User: The target is an EexN family lipoprotein from Enterobacterales, possibly just one domain of it, and the binder is a 65-residue minibinder.

Target sequence: MKRIFIATIAVSITLILSGCDEKNPREWYIEHHNEMIDKYTECLLDGTWDIKVCQNARDAIKHERNSPDVQKGLKEAYAKLDAKLSTQSIPDLNNVR

Starting binder: SEAAKRFYRKGMKELKKGTDEKTHRKIRKILIAQLDEAEENGEFPGEVFSAYEEVIRELKKLQSQ

This is the structural model for those sequences.
Amino acid sequence: MKRIFIATIAVSITLILSGCDEKNPREWYIEHHNEMIDKYTECLLDGTWDIKVCQNARDAIKHERNSPDVQKGLKEAYAKLDAKLSTQSIPDLNNVR
Amino acid sequence: SEAAKRFYRKGMKELKKGTDEKTHRKIRKILIAQLDEAEENGEFPGEVFSAYEEVIRELKKLQSQ
Repeated sequence: MKRIFIATIAVSITLILSGCDEKNPREWYIEHHNEMIDKYTECLLDGTWDIKVCQNARDAIKHERNSPDVQKGLKEAYAKLDAKLSTQSIPDLNNVR
Repeated sequence: SEAAKRFYRKGMKELKKGTDEKTHRKIRKILIAQLDEAEENGEFPGEVFSAYEEVIRELKKLQSQ
């Protein structure tokens, strides 16, 4: 509501689809805890720590970690990791032998 | 990284106690504690995951003997 700029920028379409990816910097995540935690959880479960969006979410979490909401969200992310690992097993290595 | 070394040592120590589901659960709890500490300190967590995979690979090896 507040940030509406409607306006109009209709021409903008050619300008930049800016609303999409560039809205994921660290500062944006600091203001959007649900999205911060969701992205961190994806990174945690996928193991993709070297992409910028995951780094931004981690940096935001480092700044927001004293917030009870963020602490609760991290515990939920770790619970999802635990559940995934508990049903998956070992790496599919048939092994060496 | 120190978190990965500490995880590996603790995980292998649990394997000396057994290789059942209780052991796997203890190793997962250790993993999560080390990941949480790495995030608190701003450290890269990928090496802890690699160490976890090594410990779990050893657990599977012991189970198949």

Where is the site?

Model: Binder helices 2 and 3 meet a largely helical surface that includes target Y40, R58, Y78, D82 and L85, plus the loop residues W49 and I90. All structures and outcomes here are computed, not measured.

User: Does D36I+P45A+F49R reduce how well the binder holds onto the target?

Model: Yes, the predicted hold is much weaker. I36 stays against target Y78 but cannot hydrogen-bond as the aspartate does, and A45 falls short of target W49 and R58. R49 trades packing on target L81 for hydrogen bonds to the backbone of target L44 and L45. Binder E39 and E43 also lose their polar links to target R58.

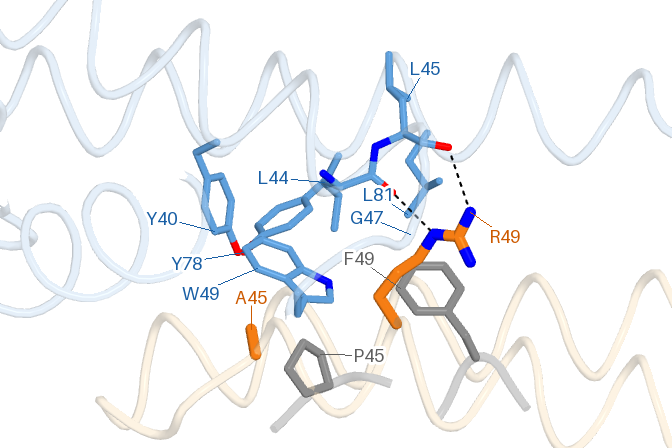
F49R and P45A near target L44, W49 and L81, with old side chains gray, new ones orange and target residues blue. These views use one predicted model apiece and draw its polar contacts as dashes; the description keeps to bonds found in a majority of the models.

User: Should E53L+L59A be avoided?

Model: Not necessarily; the prediction is neutral. Neither position has a steady target contact beforehand, and afterward L53 only grazes target P91. The starting binder remains the best design so far.

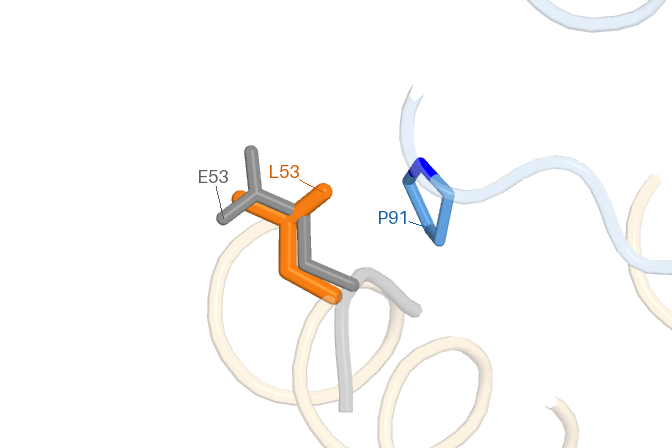
E53L beside target P91.

User: Is P45I+R57F+K60W bad news for binding?

Model: No, predicted binding is about the same. I45 covers target W49 and R58 as the proline does, and W60 takes over the lysine's packing on target I90. F57 turns a glancing touch on target L93 into packing, while binder F44 leaves target W49. The mutant is not kept.

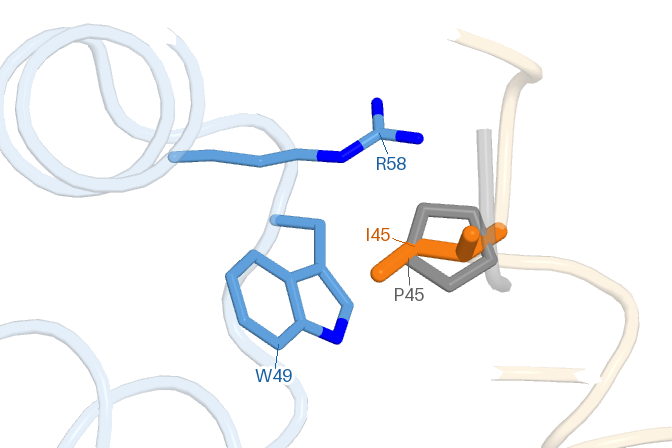
P45I with target W49 and R58.

User: Say whether D36L+R57V+K60I hurts or helps.

Model: It hurts predicted binding. L36 packs on target Y78 without the hydrogen bond, V57 loses a faint touch on target L93, and I60 still meets target I90. Binder E40 gains a salt bridge to target R65, evidently not enough to compensate.

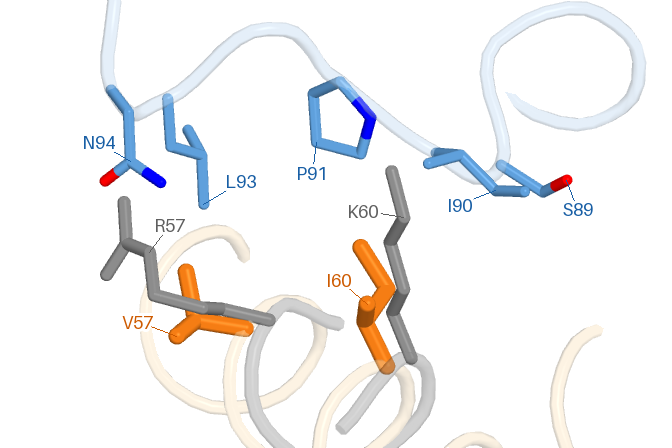
K60I and R57V near target I90 and L93.

User: Does R28T+I32Y outperform the best design so far?

Model: No, it is predicted to do far worse, with no reliable bound arrangement. Binder R28 normally forms a salt bridge with target D82 and lies along target L85 and S86, while I32 rests on target Y78 and D82. Threonine may be too short for that job, or tyrosine too bulky.

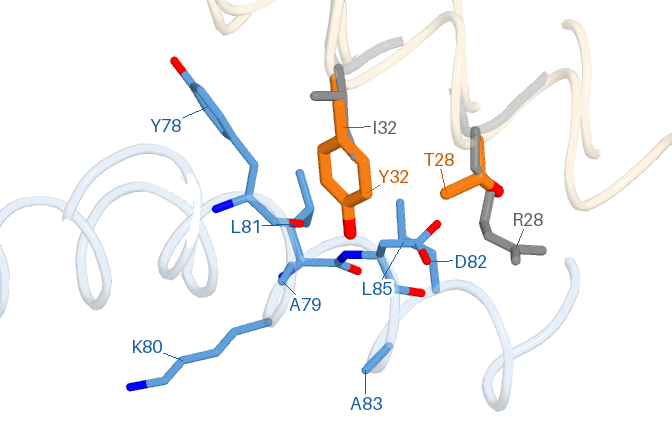
R28T and I32Y, overlaid on the earlier design's pose, near target Y78, D82 and L85.

User: Is R28T+F44M+P45D an upgrade or a downgrade?

Model: A large predicted downgrade, again without a dependable placement. Besides removing the arginine, it alters both binder residues that cover target W49, and aspartate probably suits that aromatic surface poorly. R28T is a recurring suspect, but is not tested alone.

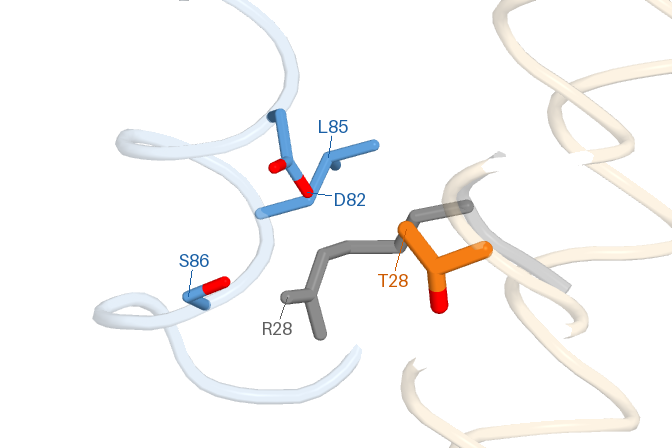
R28T with target D82, L85 and S86.

User: Does K10L+L59F loosen the binder's grip?

Model: No, the modelled grip becomes firmer, making this the best design so far. Neither position contacts the target steadily in this model, before or after, but binder H24 now packs on target S89 and I90. The larger hydrophobic residues may act indirectly, by adjusting how the binder's helices sit.

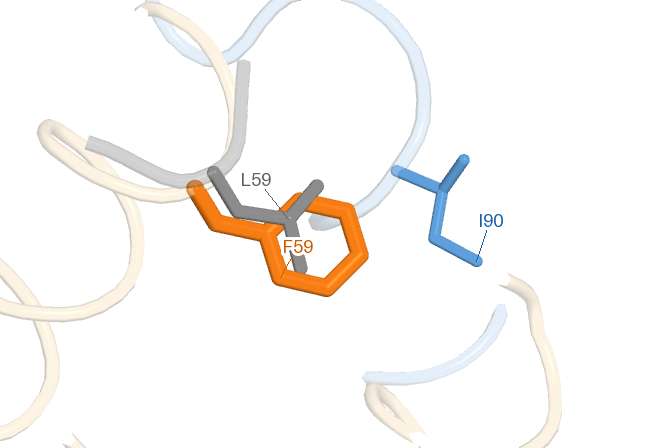
L59F near target I90.

User: Should I steer clear of E40K+F44P+F49M?

Model: No, it boosts predicted binding, and these replacements are carried forward too. K40 goes from the glutamate's light touch to packing on target R65, despite their like charges. P44 gives up target W49, and M49 merely brushes target L81, where phenylalanine packs on target L44, W49 and L81. Binder D36 also loses its hydrogen bond to target Y78. The contacts do not explain this gain.

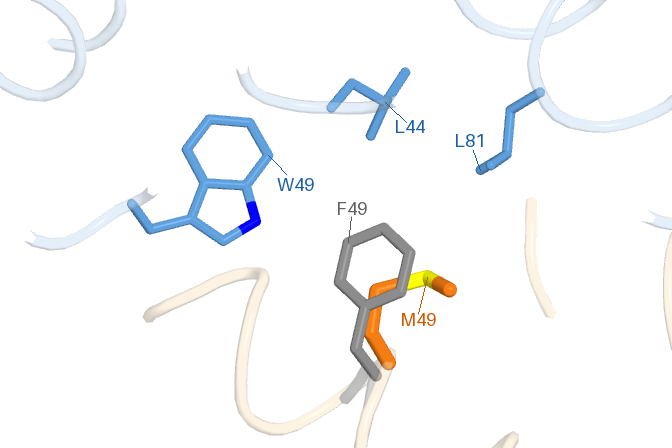
F49M with target L44, W49 and L81.

User: Does R28N+P45F spell trouble for binding?

Model: Yes, predicted binding suffers badly. F45 preserves the packing on target W49 and R58, but the short, neutral N28 hardly reaches target D82, L85 or S86. That lost salt bridge and packing look like the main cost, though the phenylalanine may contribute.

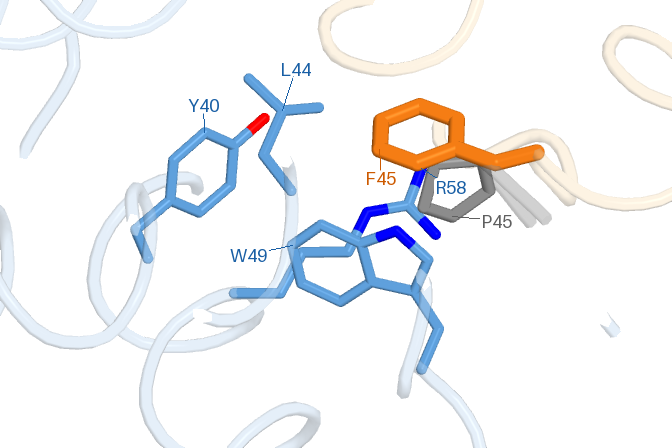
P45F near target W49 and R58.

User: Does D20S+G46A help or hurt?

Model: Neither, by prediction, so it is not kept. Binder position 20 has no steady target contact either way, and alanine at 46 skims target W49 just as glycine does.

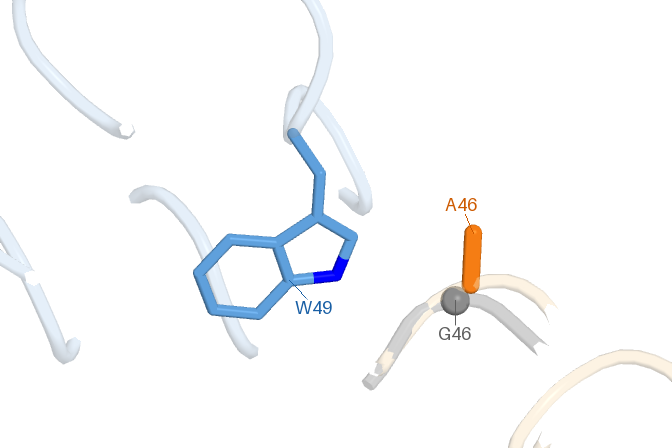
G46A beside target W49.

User: Does L35D+E39P beat the best design so far?

Model: No, it falls far behind in the predictions and has no trustworthy docked position. Binder E39 packs on target Y40 and forms a salt bridge with target R58; proline cannot supply that charge and may distort helix 2. D35 would also put a charge near target L44, Y78 and L81, a hydrophobic patch the leucine lightly touches.

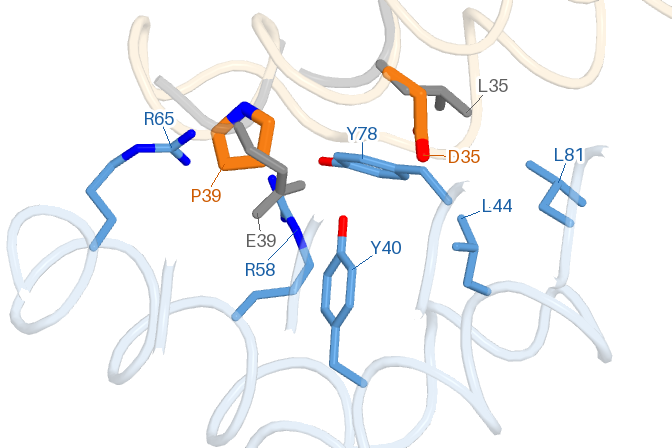
E39P and L35D, overlaid on the earlier design's pose, near target Y40, L44, R58 and Y78.

User: Is L35F+E39W+I56E a step up or down?

Model: A big predicted step down. F35 packs more fully on target L44 and Y78, and W39 lies on target R58, I61 and R65, but the salt bridge to R58 is gone. E56 gives up the isoleucine's packing on target S89 and I90. The binder shifts, and its E43 loses a backbone hydrogen bond to target R58.

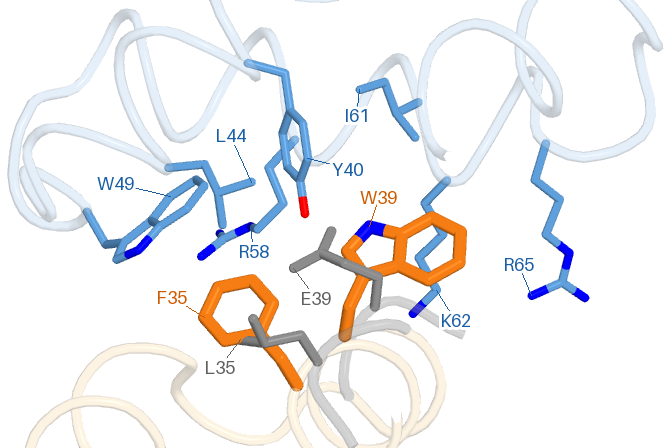
E39W and L35F near target L44, R58, I61 and R65.

User: Does E2M+E53R+I56M weaken the hold?

Model: No, the computed hold strengthens, and this becomes the best design so far. Binder positions 2 and 53 make no steady target contact before or after. M56 moves from target S89 and I90 onto L93, which a flexible hydrophobic chain plausibly suits. Removing two glutamates also changes the binder's charge, so methionine 56 cannot take sole credit.

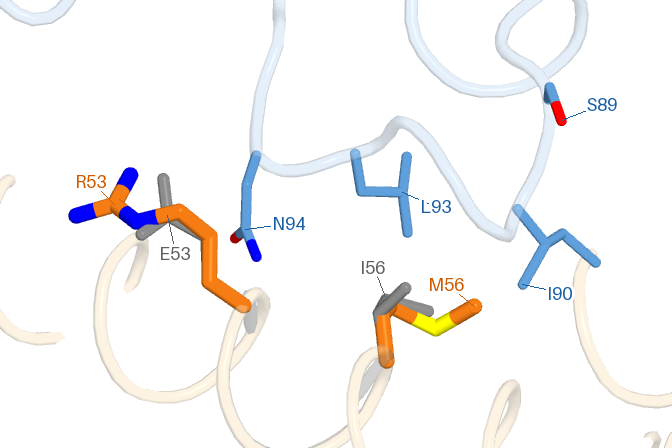
I56M and E53R near target S89, I90 and L93.

User: Is R28H+E39Q+R57H one to avoid?

Model: Not necessarily; it is predicted to be neutral, and is not kept. H28 replaces the salt bridge to target D82 with a hydrogen bond and still packs on target L85. Q39 leaves target R58 but stays on Y40 and hydrogen-bonds to R65, while H57 gains packing on target L93. Suitable polar contacts can apparently stand in for the salt bridges.

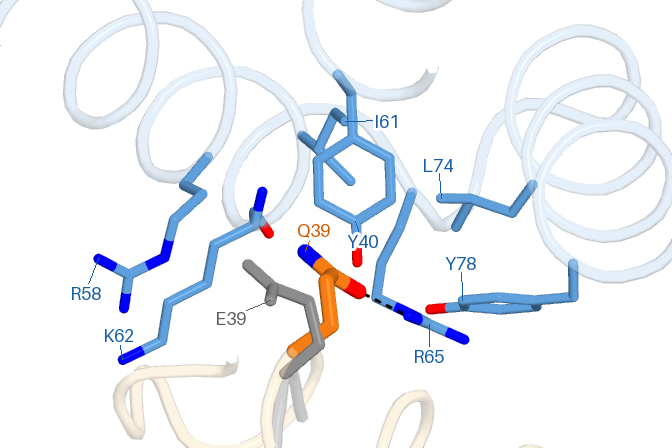
E39Q near target Y40, R58, I61 and R65.

User: Is I32T+L35F+E39P bad for binding?

Model: Yes, predicted binding drops. T32 largely loses the isoleucine's packing on target Y78, and P39 abandons target Y40 and R58. F35 packs on target L44, Y78 and L81, yet the binder shifts, and its D36 and E43 lose their contacts with target Y78 and R58, respectively.

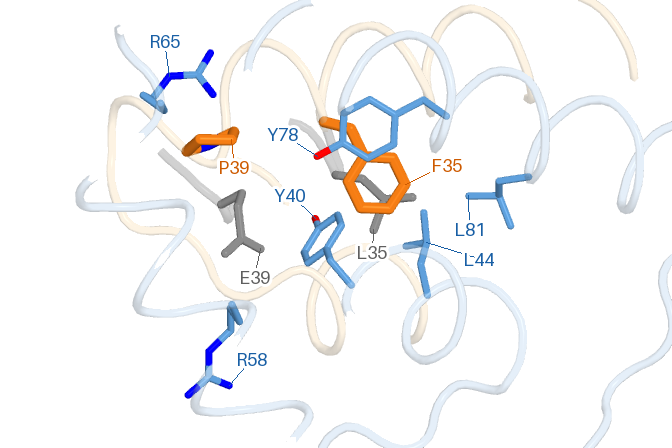
E39P and L35F near target Y40, L44, R58 and Y78.

User: Say whether H24L+R28H+Y52V helps or hurts.

Model: It hurts predicted binding severely, leaving no credible bound arrangement. Binder H24 skims target L85 and S86, and both R28 and Y52 pack on target L85. Since H28 is tolerated in another mutant, shrinking Y52 or changing H24 may matter more, perhaps by uncovering L85.

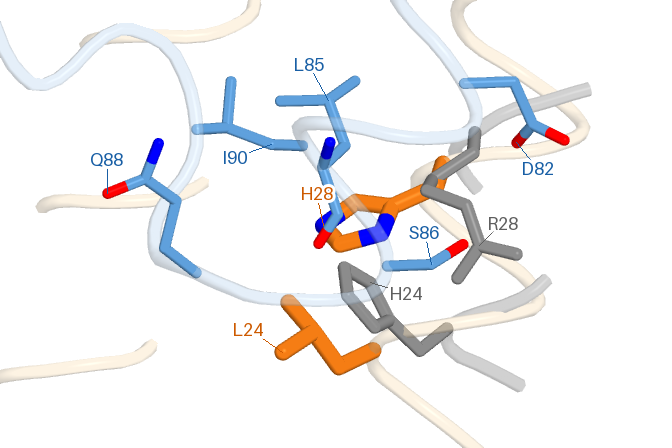
R28H and H24L near target D82, L85 and S86.

User: Which design is best overall?

Model: The one carrying E2M+K10L+E40K+F44P+F49M+E53R+I56M+L59F, predicted to bind far better than the start, with a confidently modelled interface.

Final binder: SMAAKRFYRLGMKELKKGTDEKTHRKIRKILIAQLDEAEKNGEPPGEVMSAYREVMREFKKLQSQ

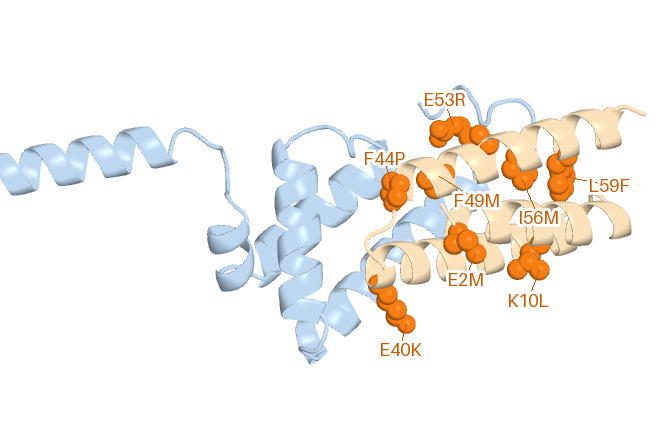
The final complex, with the target pale blue, the binder pale orange and side chains that differ from the start as orange spheres.

User: What does this target want from a binder?

Model: The predictions favor polar partners on helix 2: binder R28 for target D82, and E39 for target Y40 and R58, supported by the backbone of binder E43. Histidine at 28 and glutamine at 39 are tolerated in one combination. Binder I32 and D36 cover target Y78, and in the final model D36 also forms a salt bridge with target R65, against which binder K40 packs.

On helix 3 they favor nonpolar packing: proline or isoleucine at 45 on target W49 and R58, Y52 on target L85, and M56 on target L93. Binder F59 and Q63 also rest on target I90 in the final model.

They disfavor mutants with threonine or asparagine at 28, proline or tryptophan at 39, aliphatic residues at 36, alanine or aspartate at 45, valine at 52, or charges at 35, 49 or 56. Each comes with other replacements, so these are cautions about combinations. Added packing alone does not guarantee a predicted gain.